# Reading a minibinder interface, one substitution at a time

The target is an excisionase-family DNA binding domain-containing protein from Pseudonocardiaceae, or possibly one domain of it.

Target sequence: MQFEPNRMYRVKAVAEALDVSVATIYRAIEAGKLNAFKIGTGKGALRIPGGAIPAYLEECAHAAALVHGGER

Starting minibinder: SGKEIEKLIRELLKKNPNFTLEKFGELMALALYNMFQAAGGLTRKEKQEIIKIIARFNEKHGEKFYKEFRKTKDVNVLLQFLKELVEEIKKEMQ

The two are predicted to dock like this:
């Protein structure tokens, strides 16, 4: 699935598209790894710009490379 | 740049001529996200703080600007909202 850069996505939609838990997405947002905007009150108020997702995925790939460590 | 943000807003309005308050909030957040991405040089913590300021400002004032835009259909209402938001960010980040 590709994310349109100038479209907003709900947390659940992003979690489903990336095959991760909603909690994983919330933790990424809290850590500042994934930019998200609050559009109101409550849980359903968060929106993720599609343009923010490639940078998040790139950071995830770098973190995975560091865990596998070694001479790299 | 301010001209790139105005162009983005005009394009989004063409695609969404009868949008809701929720959609208005989304469009304004997108415009601001594009602004701070273009600016560069912001740390992760600075981006997080700006996002929080945007959320609070939108919660306090967004409905007023949305209603005025719906009444007038004047894009300058949206640009004034962004101007005031930028001023609030500068104030809180001092």
């Amino acid at each position: 699935m590709q994310f349109e850069p100038n479209r907003m996505y709900r947390v659940k939609a992003v979690a489903e598209a990336l095959d991760v838990s909603v909690a994983t997405i919330y933790r990424a947002i809290e850590a500042g790894k994934l930019n998200a905007f609050k559009i109101g009150t409550g849980k359903g108020a968060l929106r993720i710009p599609g343009g923010a997702i490639p940078a998040y995925l790139e950071e995830c790939a770098h973190a995975a490379a560091l865990v596998h460590g070694g001479e790299r | 740049s301010g001209k790139e943000i105005e162009k983005l807003i005009r394009e989004l309005l063409k695609k969404n001529p009868n949008f809701t308050l929720e959609k208005f909030g989304e469009l304004m957040a997108l415009a601001l996200y594009n602004m701070f991405q273009a600016a560069g040089g912001l740390t992760r913590k600075e981006k997080q703080e700006i996002i929080k300021i945007i959320a609070r400002f939108n919660e306090k004032h967004g409905e007023k600007f949305y209603k005025e835009f719906r009444k007038t259909k004047d894009v300058n209402v949206l640009l004034q909202f962004l101007k005031e938001l930028v001023e609030e960010i500068k104030k809180e980040m001092q």

Every structure and every change in binding here is a computed prediction, unconfirmed by measurement.

## 1. A29E

Note on A29E: predicted binding goes down relative to the starting design, our first baseline. The substitution replaces a small alanine in binder helix 2 with a longer, negatively charged glutamate. Neither version settles into a reliable position on the target, so contacts cannot explain the drop. Ala29 stays.

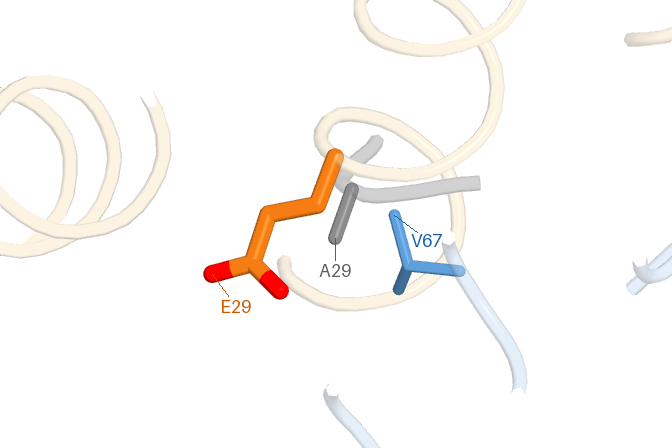
A29E near target Val67, with the old binder laid onto the new pose, the old side chain in gray, the new one in orange and the target residue in blue. In every panel, a dashed line is a polar contact in that particular model; the text follows the consensus of the predictions, so the two can differ.

## 2. L8Y

Here it is the L8Y variant being assessed, and its modelled binding is weaker than the baseline's. A leucine in binder helix 1 becomes a bulkier aromatic residue. The binder's placement is uncertain with either side chain, leaving the cause unknown, and Leu8 is retained.

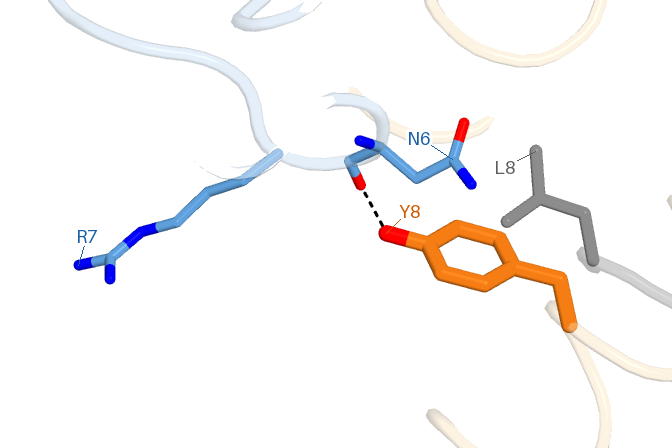
L8Y beside target Asn6 and Arg7, with the old binder superimposed on the new pose.

## 3. F36M

For the F36M variant, the interface is predicted to bind far better. With Phe36 in helix 2, the binder has no dependable docking arrangement, and with Met36 it acquires one. Yet the methionine makes no consistent contact with the target.

The benefit may therefore be indirect: a flexible side chain could let the helices, or the two proteins, fit together where a rigid ring gets in the way. F36M becomes the baseline.

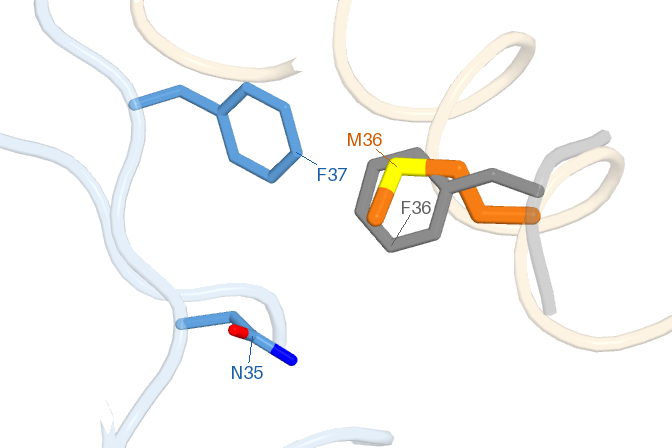
F36M with target Asn35 and Phe37.

## 4. E26L

The computed effect of E26L on binding is strongly negative. In the baseline, Glu26 on binder helix 2 rests against target Met8, Ile39 and Arg47, and forms a salt bridge with that arginine. With leucine there, the binder can no longer be placed reliably.

Leucine offers a greasy surface but cannot pair with a positive charge, so the missing salt bridge is a plausible cause. Glu26 stays.

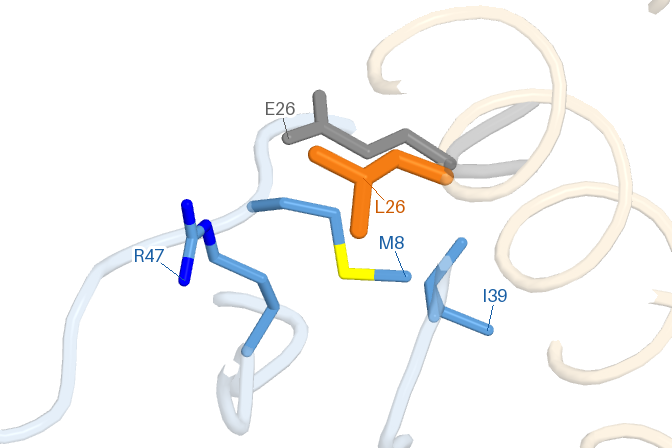
E26L with target Met8, Ile39 and Arg47.

## 5. L12F

The binder with L12F is expected to outbind the baseline. Leu12, in binder helix 1, only grazes target Asn6, and Phe12 does the same, so the contacts do not explain the gain. The larger ring might improve packing within the binder. The baseline now carries L12F/F36M.

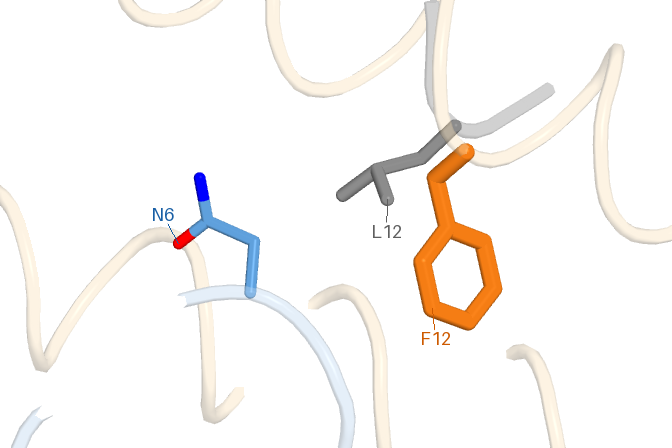
L12F next to target Asn6.

## 6. N76K

With N76K, predicted binding stays about where it was. Neither asparagine nor lysine at this spot in binder helix 4 keeps up any contact with the target, which probably explains why the added positive charge matters so little. The substitution is not carried forward.

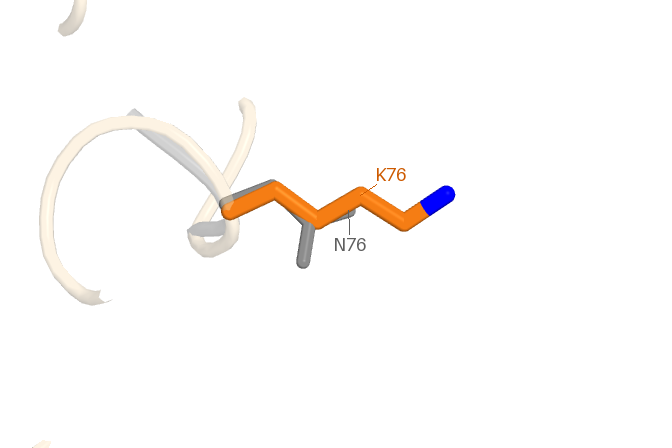
N76K, with no target residue close enough to be drawn.

## 7. E22D

Next comes E22D, whose computed binding is on par with the baseline's. Glu22 in binder helix 2 forms salt bridges with target Arg10 and Arg47. Aspartate keeps the charge but is one carbon shorter, and it merely brushes target Ile39 and Arg47.

Losing the bridges costs surprisingly little, perhaps because a nearby negative charge still complements the arginines. The baseline keeps Glu22.

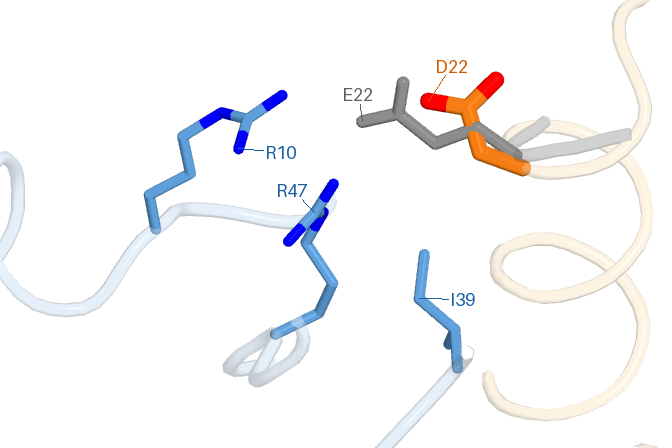
E22D with target Arg10, Ile39 and Arg47.

## 8. I51Q

For the I51Q variant, the modelled interface binds much as before. Ile51 in binder helix 3 lies against target Asn35 and Phe37. Glutamine preserves the contact with the ring and uses its amide to hydrogen-bond to Asn35. The new polar interaction may offset the loss of some hydrophobic packing. Ile51 remains.

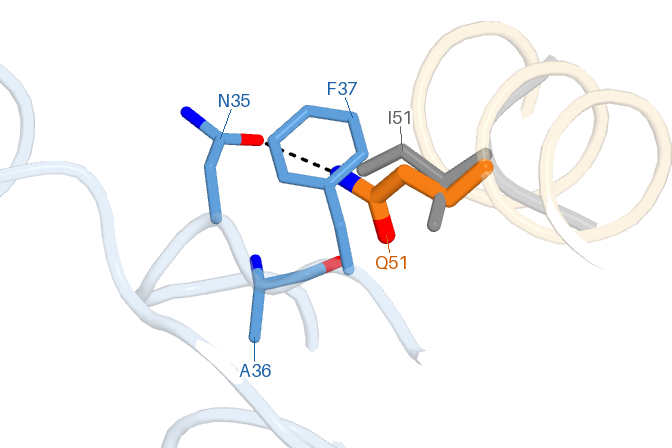
I51Q with target Asn35, Ala36 and Phe37.

## 9. Y33W

The predicted effect of Y33W on binding is roughly neutral. Tyr33, on binder helix 2, spreads across target Asn35, Phe37, Pro49, Gly51 and Ala52. Tryptophan covers the same patch apart from Asn35, suggesting that either broad aromatic side chain suits this largely nonpolar surface. Tyr33 is kept.

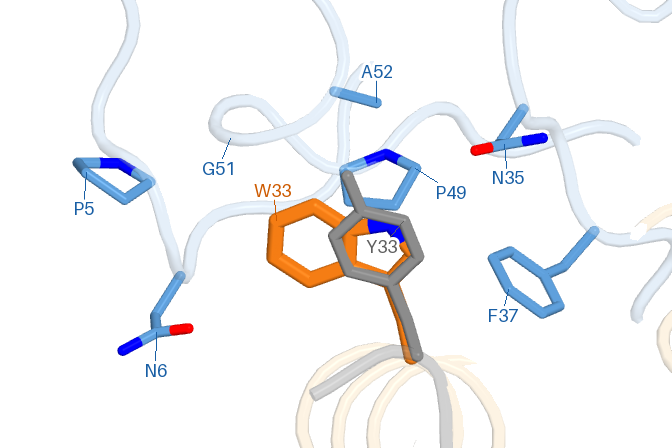
Y33W among target Pro5, Asn6, Asn35, Phe37, Pro49, Gly51 and Ala52.

## 10. Y33M

The binder with Y33M is predicted to underperform the baseline by a wide margin. Where binder Tyr33 covers the patch around target Phe37 and Pro49, methionine leaves the complex without a well-defined arrangement.

Since tryptophan is tolerated, the likely lesson is that hydrophobicity alone is insufficient here, and that the patch needs a large, flat ring. The baseline is unchanged.

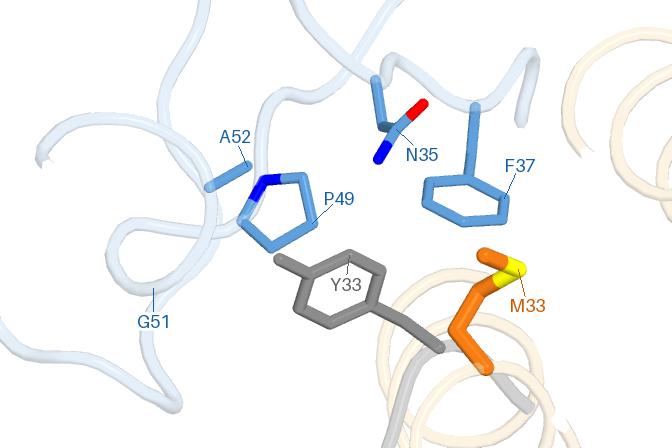
Y33M laid onto the earlier design's pose, with target Asn35, Phe37, Pro49, Gly51 and Ala52.

## 11. K47I

Note on K47I: modelled binding holds about steady. Lysine and isoleucine at this position in binder helix 3 both make only glancing contact with target Asn35.

Elsewhere, binder Lys15 gains a salt bridge with target Glu4, and binder Gln48 trades its hydrogen bond to the backbone of target Glu30 for one to target Asn35. Binder Tyr33 loses touch with target Gly51. These shifts may simply cancel out, and Lys47 stays.

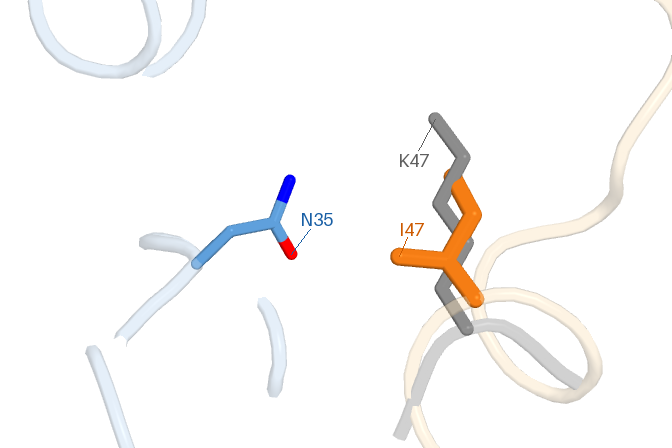
K47I beside target Asn35.

## 12. I51L

The variant assessed here is I51L, and its predicted binding is weaker than the baseline's. Binder Leu51 meets target Asn35 and Phe37 just as isoleucine does, so the contact partners do not account for the loss. Leucine branches farther from the backbone, and that nonpolar shape may fit less comfortably. Ile51 is retained.

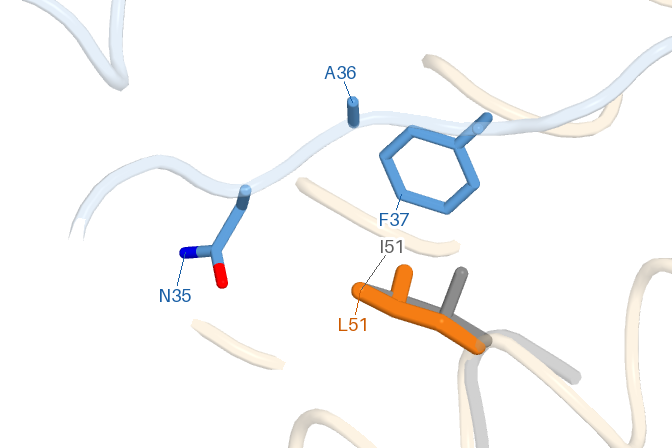
I51L with target Asn35, Ala36 and Phe37.

## 13. R44Q

For the R44Q variant, the interface is computed to bind worse. Arg44 in binder helix 3 hydrogen-bonds to the backbone of target Gly32, leans on Gly32 and Lys33, and pairs with the charge of target Glu59. Glutamine keeps only the Gly32 interactions. Binder Gln48 also moves its hydrogen bond from the target's Glu30 backbone to Asn35.

It is tempting to blame the missing salt bridge, but several contacts change together and this comparison cannot separate them. Arg44 stays.

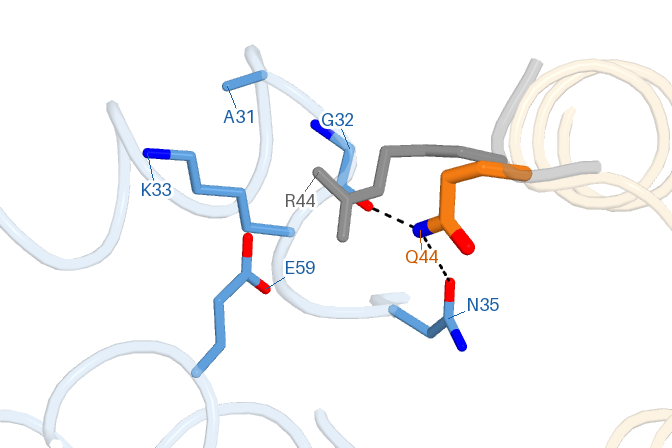
R44Q with target Ala31, Gly32, Lys33, Asn35 and Glu59.

## 14. K47Y

The expected effect of K47Y on binding is sharply negative. Binder Lys47 hardly reaches target Asn35, whereas tyrosine presses against Asn35 and Ala36 and hydrogen-bonds to the Ala36 backbone.

Its neighbours on helix 3, however, lose packing: binder Arg44 with target Lys33, binder Gln48 with target Gly32, and binder Ile51 with target Asn35. The bulky ring may make its own contacts by wedging the rest of the helix out of position. The baseline keeps Lys47.

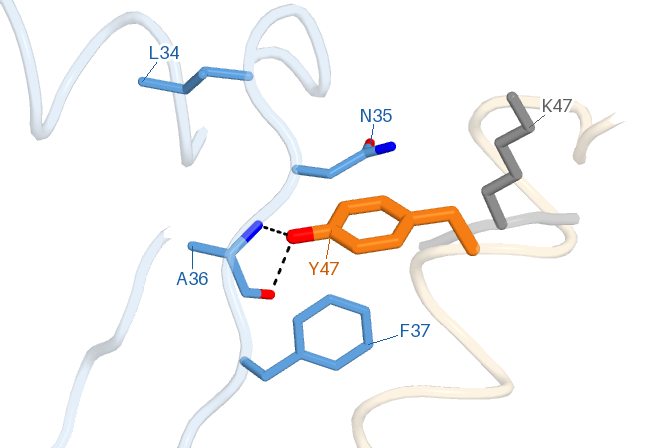
K47Y with target Leu34, Asn35, Ala36 and Phe37.

## 15. E26I

The binder with E26I falls short of the baseline in predicted binding. In the current baseline, binder Glu26 sits against target Met8 and Arg47 and forms a salt bridge with the latter. Isoleucine contacts target Met8 and Ile39 but loses Arg47.

Both hydrophobic replacements fare worse, leucine much more so, which supports the idea that charge pairing matters here. Glu26 remains.

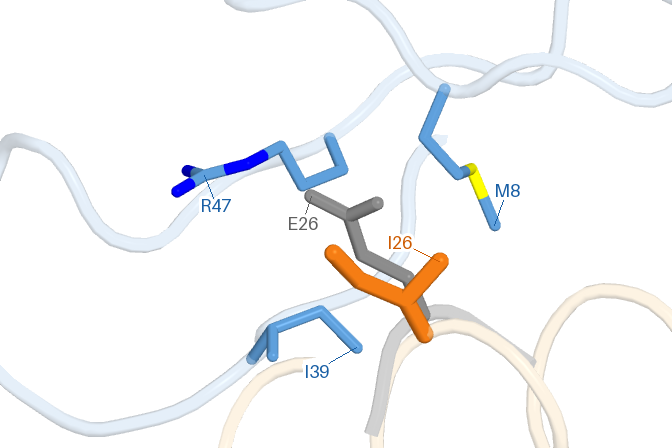
E26I with target Met8, Ile39 and Arg47.

## 16. R44N

With R44N, computed binding stays roughly level. The short asparagine only skims target Gly32, giving up the arginine's backbone hydrogen bond, its packing against target Lys33 and its salt bridge with target Glu59. Binder Gln48 also loses its bond to the backbone of target Glu30.

Asparagine retains less than glutamine does yet fares better, so the lost salt bridge alone cannot explain R44Q. The contacts leave this difference unresolved. Arg44 is kept.

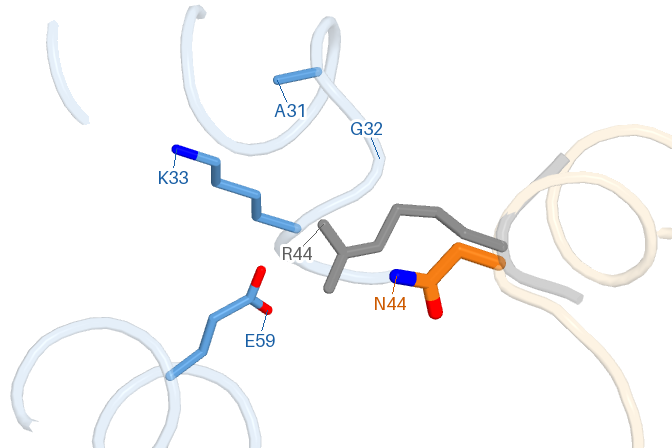
R44N with target Ala31, Gly32, Lys33 and Glu59.

## 17. I54F

Now it is the turn of I54F, whose modelled binding is stronger than the baseline's. Both isoleucine and phenylalanine at this position in binder helix 3 touch target Phe37. After the substitution, Leu32 and Met36 on binder helix 2 also close against that ring.

The gain plausibly comes from a snugger hydrophobic pocket, built by both helices around one target side chain. I54F joins the baseline.

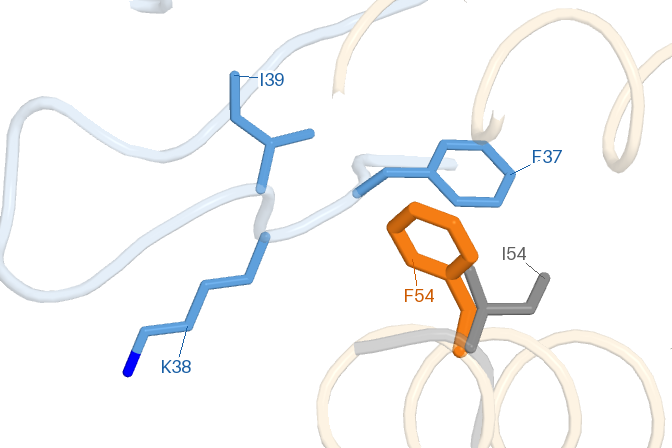
I54F with target Phe37, Lys38 and Ile39.

## 18. I51T

For the I51T variant, the interface is predicted to bind about as well as the baseline's. Threonine branches like isoleucine but is smaller and more polar. At binder position 51 it maintains contact with target Phe37 while letting go of target Asn35, suggesting that this packing against Asn35 is dispensable. Ile51 stays.

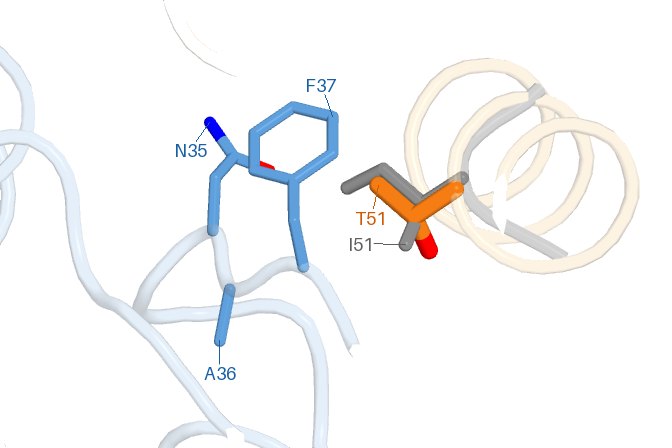
I51T with target Asn35, Ala36 and Phe37.

## What this target wants from a binder

The best design of the series is L12F/F36M/I54F, which has a confidently modelled interface and is predicted to bind far better than the start.

Final sequence: SGKEIEKLIREFLKKNPNFTLEKFGELMALALYNMMQAAGGLTRKEKQEIIKIFARFNEKHGEKFYKEFRKTKDVNVLLQFLKELVEEIKKEMQ

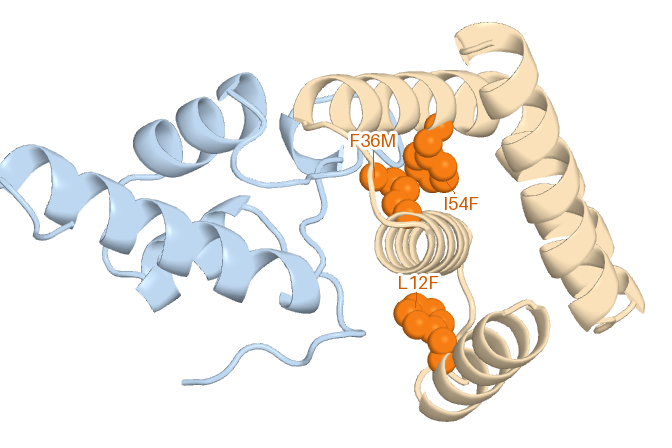
The whole final complex, with the target in pale blue, the binder in pale orange and the side chains that differ from the start as orange spheres.

The predictions favor a hydrophobic pocket around target Phe37, lined by binder Ala29, Leu32, Tyr33, Met36, Ile51 and Phe54. Position 33 does best with a broad aromatic, either tyrosine or tryptophan, that also covers target Pro49, Gly51 and Ala52. Rings do not suit every site: phenylalanine beats isoleucine at 54, but flexible methionine far outperforms phenylalanine at 36. Away from the pocket, phenylalanine is also preferred at 12, for reasons the contacts do not reveal.

They also favor negative charge facing target Arg47, especially binder Glu26, while position 22 accepts either glutamate or aspartate. The final model adds hydrogen bonds from binder Asn34 to target Asn6, and from binder Gln48 and Asn58 to the backbones of target Glu30 and Ile39, though none of these binder positions is varied.

Parts of binder helix 3 are more permissive. Position 51 takes isoleucine, glutamine or threonine, position 47 takes lysine or isoleucine, and position 44 takes arginine or asparagine.

The predictions argue most strongly against leucine at binder position 26, methionine at 33 and tyrosine at 47, where new contacts appear to come at the neighbours' expense. They also advise avoiding tyrosine at 8, isoleucine at 26, glutamate at 29, glutamine at 44 and leucine at 51.